Designing an antibody Fv against a putative RNA-binding protein

This site mixes acidic, basic and hydrophobic side chains across a set of strands and loops, so a binder must cover greasy patches while accommodating charges of both signs. The target is a putative RNA-binding protein, or possibly one domain of it, from unclassified Candidatus Methanoperedenaceae. All structures and binding effects described here are computed, not measured.

Target sequence: MIGENENLNTSPANQEEMCELKTILVDGERRETLMENTIRIRITGDRIELTDILGERKITDGKIKEINITRQEAIIVK

Starting Fv: VH: EVQLLESGGGLVQPGGSLRLSCAASGFTLSRYATSWVRQAPGKGLEWVSVIAYGENLTYYADSVKGRFTISRDNSKNTLYLQMNSLRAEDTAVYYCTTWVLDDYEPDKQYWGQGTLVTVSS VL: DIVMTQSPLSLPVTPGEPASISCRSSQSAQDRYGINHFDWYLQKPGQSPQLLIYLVSLRYSGVPDRFSGSGSGTDFTLKISRVEAEDVGVYYCMQDRNGPSTFGQGTKLEIK

Numbering runs sequentially along each chain, not by an antibody scheme. At the start, heavy-chain CDR-H2 sits against target Ile53 and Leu54, CDR-H3 meets target Arg40, Arg42 and Arg57, and the light chain covers the strand around target Lys58. Each round makes one or two swaps in the incumbent, the best design so far.

Round 1 tries heavy-chain A33K+L57P, and predicted binding is weaker. Heavy-chain Ala33 rests on target Leu54, while Leu57 in CDR-H2 only grazes target Ile53. The variant cannot be placed reliably. A charge beside leucine or a proline constraining the loop could be responsible.

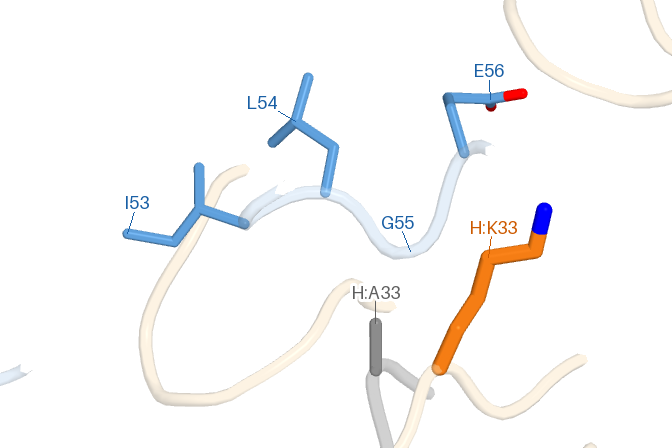
Heavy-chain A33K near target Ile53, Leu54 and Glu56, with the old side chain gray, the new one orange and target residues blue. Each close-up shows one of several predicted models, with close polar atoms joined by dashes; the text counts only contacts that most of the models share.

Round 2 makes heavy-chain Y53A, which is predicted to bind better and becomes the incumbent. Alanine gives up the tyrosine's contact with target Ile39 but still touches target Met18 and Ile53, keeping the backbone hydrogen bond to the latter. Heavy-chain Leu101 now reaches target Ile39, and heavy-chain Asp102 gains a backbone hydrogen bond to target Arg40. Removing the ring may let CDR-H3 settle closer.

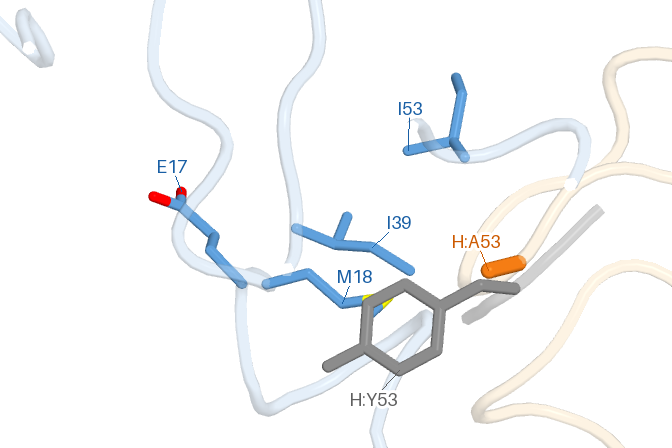
Heavy-chain Y53A beside target Met18, Ile39 and Ile53.

In round 3, heavy-chain G54L+L101S is predicted to impair binding severely, and no dependable pose emerges. Serine probably cannot replace the leucine's packing against target Ile39, Arg40 and Thr51, while bulk in place of glycine may crowd CDR-H2 near target Met18.

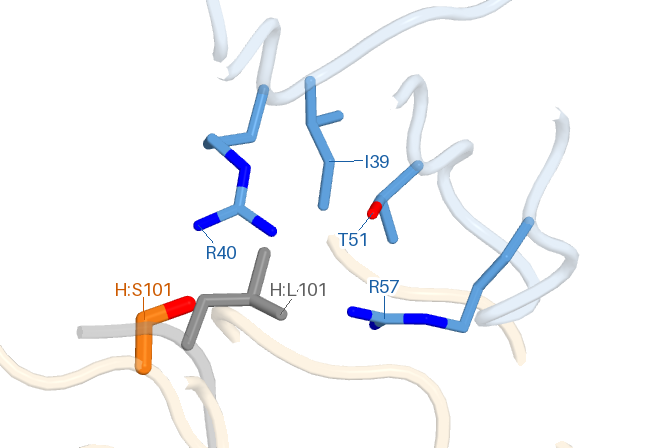
Heavy-chain L101S laid onto the earlier pose, with target Ile39, Arg40 and Thr51.

Round 4 pairs heavy-chain W99R + light-chain D96N, and the variant is predicted to bind worse, with its placement uncertain. The tryptophan lies against target Arg57, so arginine there would plausibly trade packing for repulsion. The light-chain swap removes a negative charge near target Glu56.

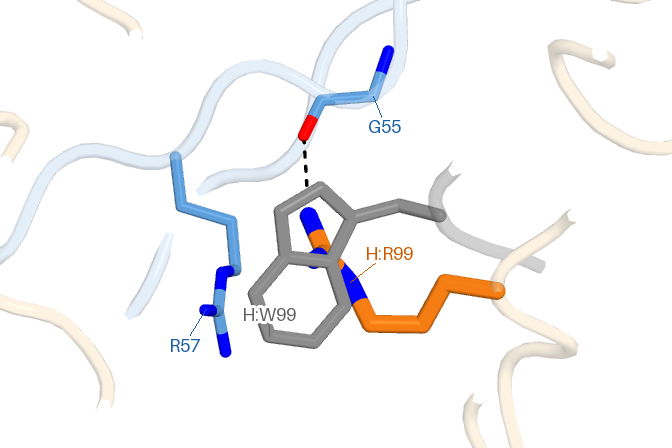
Heavy-chain W99R with target Gly55 and Arg57.

Round 5 pairs heavy-chain E55R + light-chain D96N, and predicted binding is stronger, so both are kept. The CDR-H2 arginine turns a like-charge encounter with target Glu20 into a salt bridge. The CDR-L3 asparagine makes no lasting contact but removes the charge facing target Glu56. Either could help, and this result points toward W99R as the liability in round 4.

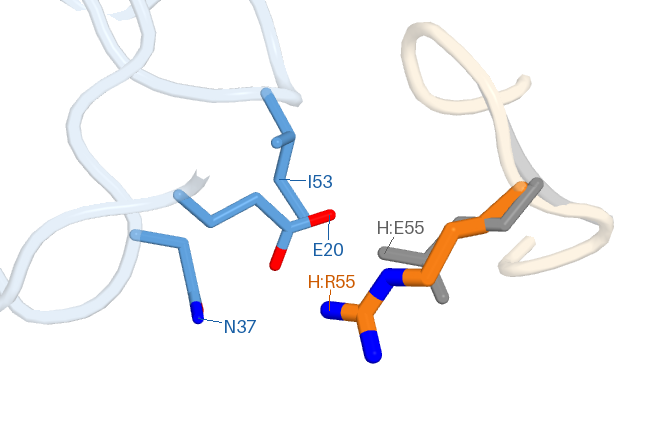
Heavy-chain E55R near target Glu20, Asn37 and Ile53.

With heavy-chain A53W in round 6, predicted binding is weaker. Tryptophan reaches target Ile39, while heavy-chain Leu101 loses that contact and light-chain Arg32 loses a salt bridge to target Glu32. As with tyrosine, a large ring here seems to compete with CDR-H3.

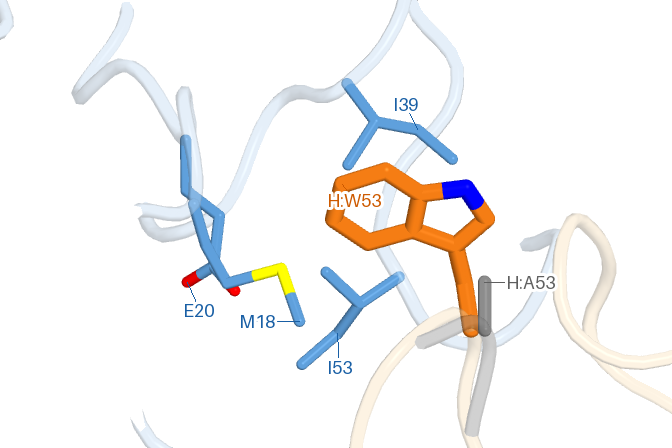
Heavy-chain A53W with target Met18, Ile39 and Ile53, the old binder laid onto the new pose.

Round 7 tests heavy-chain A52L + light-chain L55R, which is predicted to bind far worse and has no trustworthy pose. The alanine sits against target Ile53, where leucine may not fit. The light-chain leucine lies on target Arg57 and Ile59, where another positive charge may be repelled.

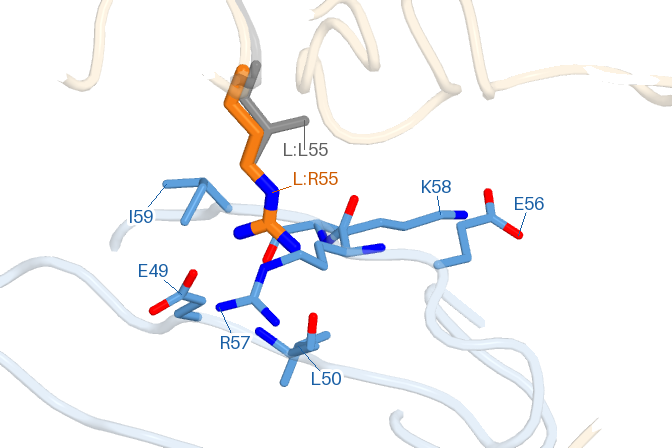
Light-chain L55R laid onto the earlier pose, near target Glu49, Arg57 and Ile59.

In round 8, heavy-chain R55L+E105D is predicted to impair binding. Leucine forfeits the salt bridge to target Glu20, and aspartate only brushes target Arg42, to which the glutamate's backbone was hydrogen-bonded. Either loss could matter.

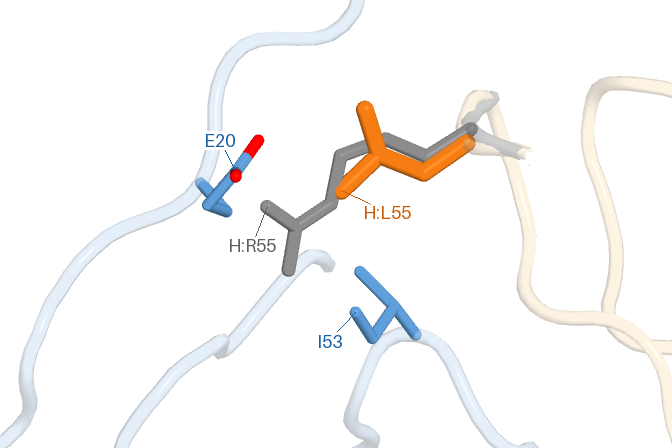
Heavy-chain R55L with target Glu20 and Ile53, the old binder laid onto the new pose.

Round 9 introduces heavy-chain S30G + light-chain L58G, and predicted binding weakens. The serine's hydrogen bond to target Glu16 disappears, as does the leucine's packing against target Ile59. The glycines may also loosen their loops.

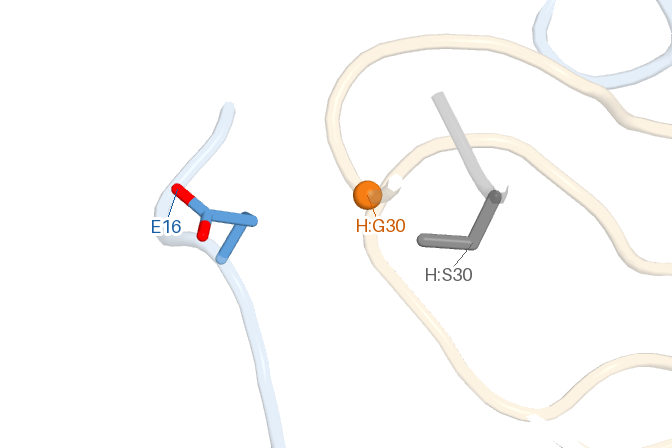
Heavy-chain S30G beside target Glu16.

Round 10, heavy-chain A33V + light-chain Y33S, leaves predicted binding about the same, and the incumbent stays. Valine keeps the contact with target Leu54 and adds target Gly55. Serine hydrogen-bonds to target Glu32, replacing the tyrosine's packing on target Glu32 and Leu34 and its bond to the target Thr33 backbone. Gains and losses may cancel.

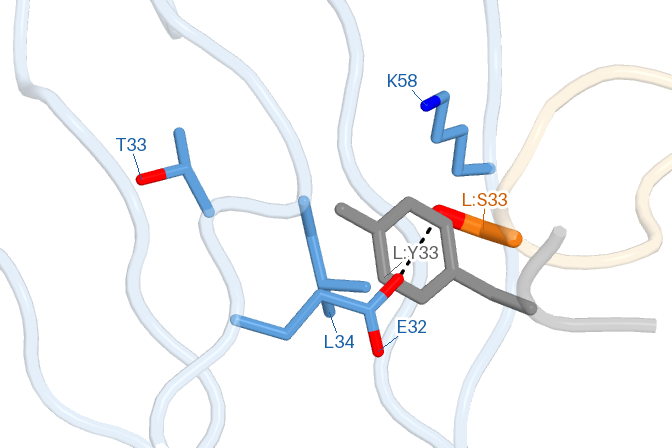
Light-chain Y33S with target Glu32, Thr33 and Leu34.

Round 11 combines heavy-chain D102S + light-chain G34V, which is predicted to improve binding and is carried forward. Serine preserves the backbone hydrogen bonds to target Arg40 and Arg42, which need no acidic side chain. Valine packs against target Leu34 and Lys58, where glycine had no stable contact. Light-chain Tyr33 leaves target Thr33 and Leu34 and hydrogen-bonds to target Asp27. The new packing is a plausible cause, though neither swap is tested alone.

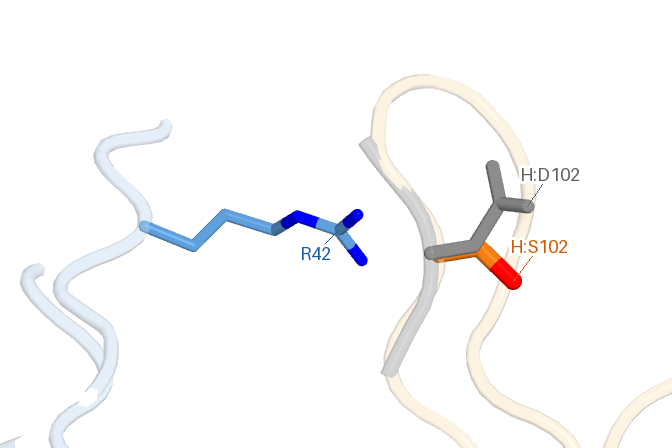
Heavy-chain D102S beside target Arg42.

Round 12 combines heavy-chain G54D + light-chain V34L, and predicted binding is much weaker. Aspartate brings a charge against target Met18, and leucine loses the valine's hold on target Leu34 and Lys58. The pose shifts, and light-chain Tyr33 parts from target Asp27.

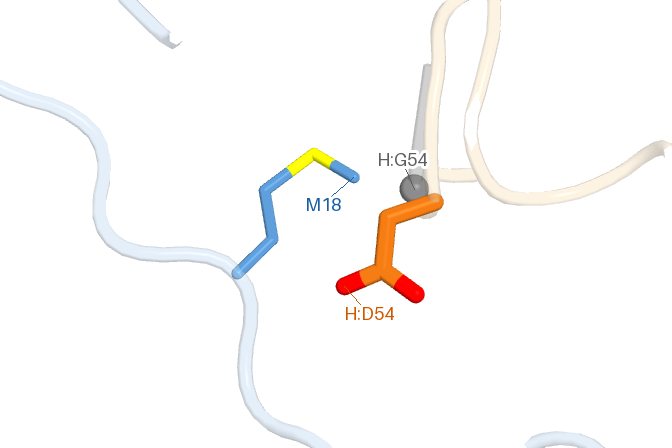
Heavy-chain G54D with target Met18, the old binder laid onto the new pose.

In round 13, light-chain N98K is predicted to bind worse. The asparagine only skims target Leu54 and Glu56, and lysine finds no steady partner, so local contacts explain little. The pose does move, again breaking the bond between light-chain Tyr33 and target Asp27.

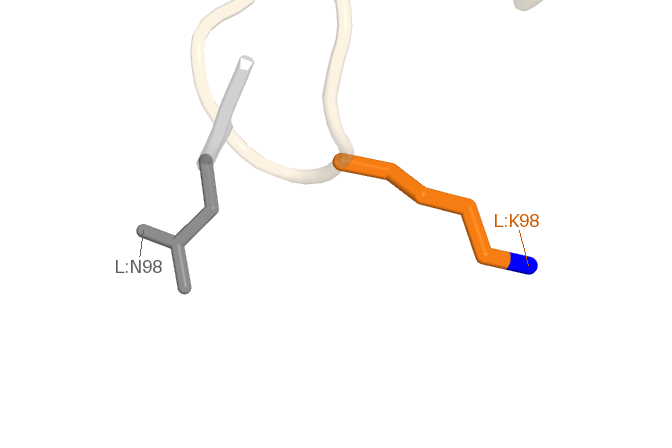
Light-chain N98K, the old binder laid onto the new pose, with no target residue near enough to draw.

Round 14 restores two starting residues with heavy-chain A53Y+R55E, and predicted binding is weaker. Tyrosine touches target Ile39 instead of Met18, and glutamate gives up the salt bridge to target Glu20. This agrees with rounds 2 and 5.

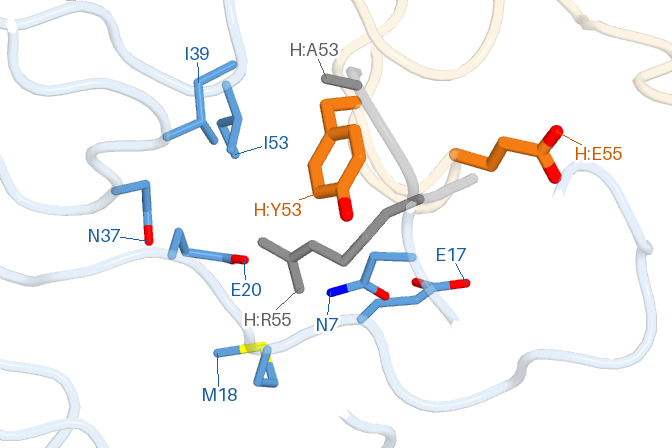
Heavy-chain A53Y+R55E among target Met18, Glu20, Ile39 and Ile53.

Round 15 tries heavy-chain A52E + light-chain Y33F, which is predicted to impair binding greatly. Glutamate presses a charge against hydrophobic target Ile53 and Leu54. Phenylalanine still touches target Leu25 and Glu32 but, lacking a hydroxyl, loses the bond to target Asp27. Both changes could be costly.

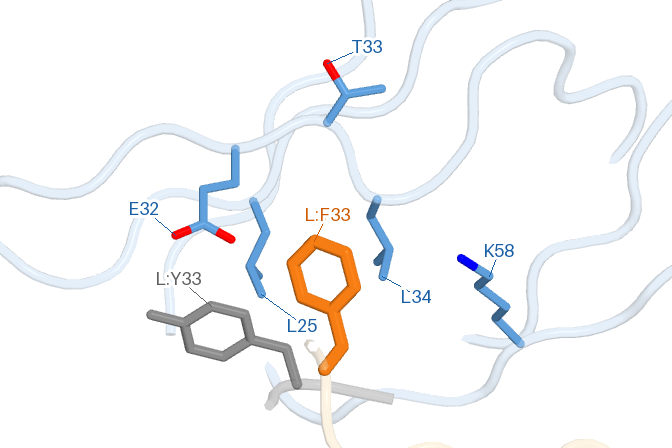
Light-chain Y33F with target Leu25, Glu32 and Leu34, the old binder laid onto the new pose.

With heavy-chain A52V+A53F in round 16, the design is predicted to bind far worse and cannot be positioned with confidence. Both alanines lie against target Ile53, so enlarging them together probably overfills a tight space.

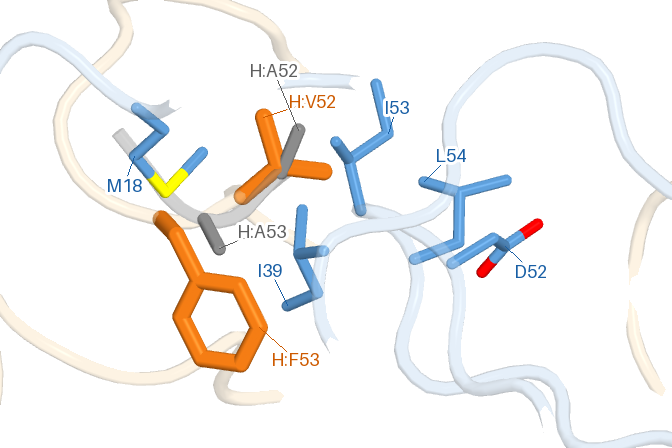
Heavy-chain A52V+A53F near target Met18, Ile39, Ile53 and Leu54.

Round 17 makes heavy-chain R55G alone, and predicted binding is weaker. The packing and salt bridge with target Glu20 vanish, and heavy-chain Ala53 loses target Met18. This supports a contribution from the arginine itself, although glycine's flexibility may add to the cost.

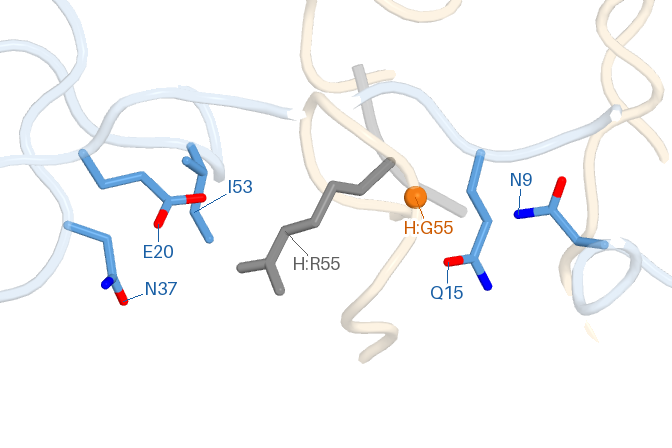
Heavy-chain R55G with target Asn9, Glu20 and Ile53.

Round 18 makes light-chain H37S+L55F, which is predicted to bind better and becomes the incumbent. Where histidine hardly reached target Arg57, serine forms a backbone-to-backbone hydrogen bond with it. Phenylalanine keeps the leucine's contacts with target Arg57 and Ile59 and adds target Glu49 and Lys58. The smaller residue may let the strand approach while the ring covers it, but their shares cannot be separated.

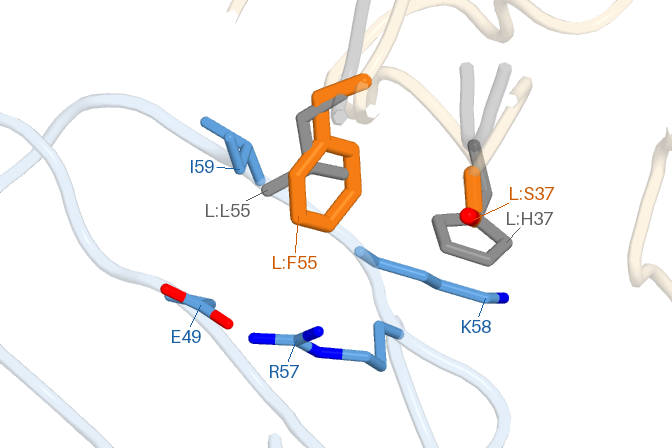
Light-chain H37S+L55F with target Glu49, Arg57, Lys58 and Ile59.

The round 18 design is the best overall, carrying heavy-chain Y53A+E55R+D102S and light-chain G34V+H37S+L55F+D96N. Its predicted binding is far stronger than that of the starting Fv, and its interface is modelled with moderate confidence.

Final Fv: VH: EVQLLESGGGLVQPGGSLRLSCAASGFTLSRYATSWVRQAPGKGLEWVSVIAAGRNLTYYADSVKGRFTISRDNSKNTLYLQMNSLRAEDTAVYYCTTWVLSDYEPDKQYWGQGTLVTVSS VL: DIVMTQSPLSLPVTPGEPASISCRSSQSAQDRYVINSFDWYLQKPGQSPQLLIYFVSLRYSGVPDRFSGSGSGTDFTLKISRVEAEDVGVYYCMQNRNGPSTFGQGTKLEIK

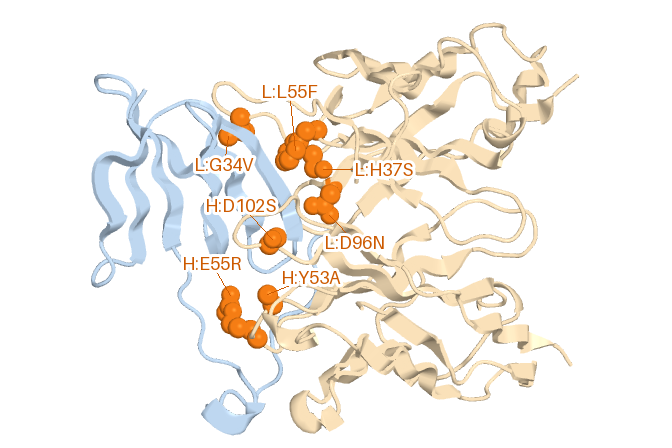
The final complex, with the target pale blue, the binder pale orange and side chains that differ from the start as orange spheres.

On the heavy chain, the predictions favor small residues against the hydrophobic patch around target Met18 and Ile53: alanine at positions 52 and 53 and glycine at 54. Only position 53 is tested alone, but every pair that enlarges 52 or 54 is predicted to bind far worse. Heavy-chain position 55 favors arginine opposite target Glu20. In CDR-H3, Trp99 and Leu101 supply packing, Asp107 pairs with target Arg40, Arg42 and Arg57, and position 102 bonds through its backbone and can be neutral.

On the light chain, the predictions favor valine at 34, serine at 37 and phenylalanine at 55 along target Arg57 to Ile59, with a neutral residue at 96, although each arrives as half of a pair. Light-chain Tyr33 offers a ring and a hydroxyl near target Asp27, though serine is tolerated in an earlier paired swap. The changes to avoid are bulk at heavy-chain 52 to 54, charges against the hydrophobic patch, positive side chains facing target Arg57, lysine at light-chain 98, and glycine in place of side chains that reach the target.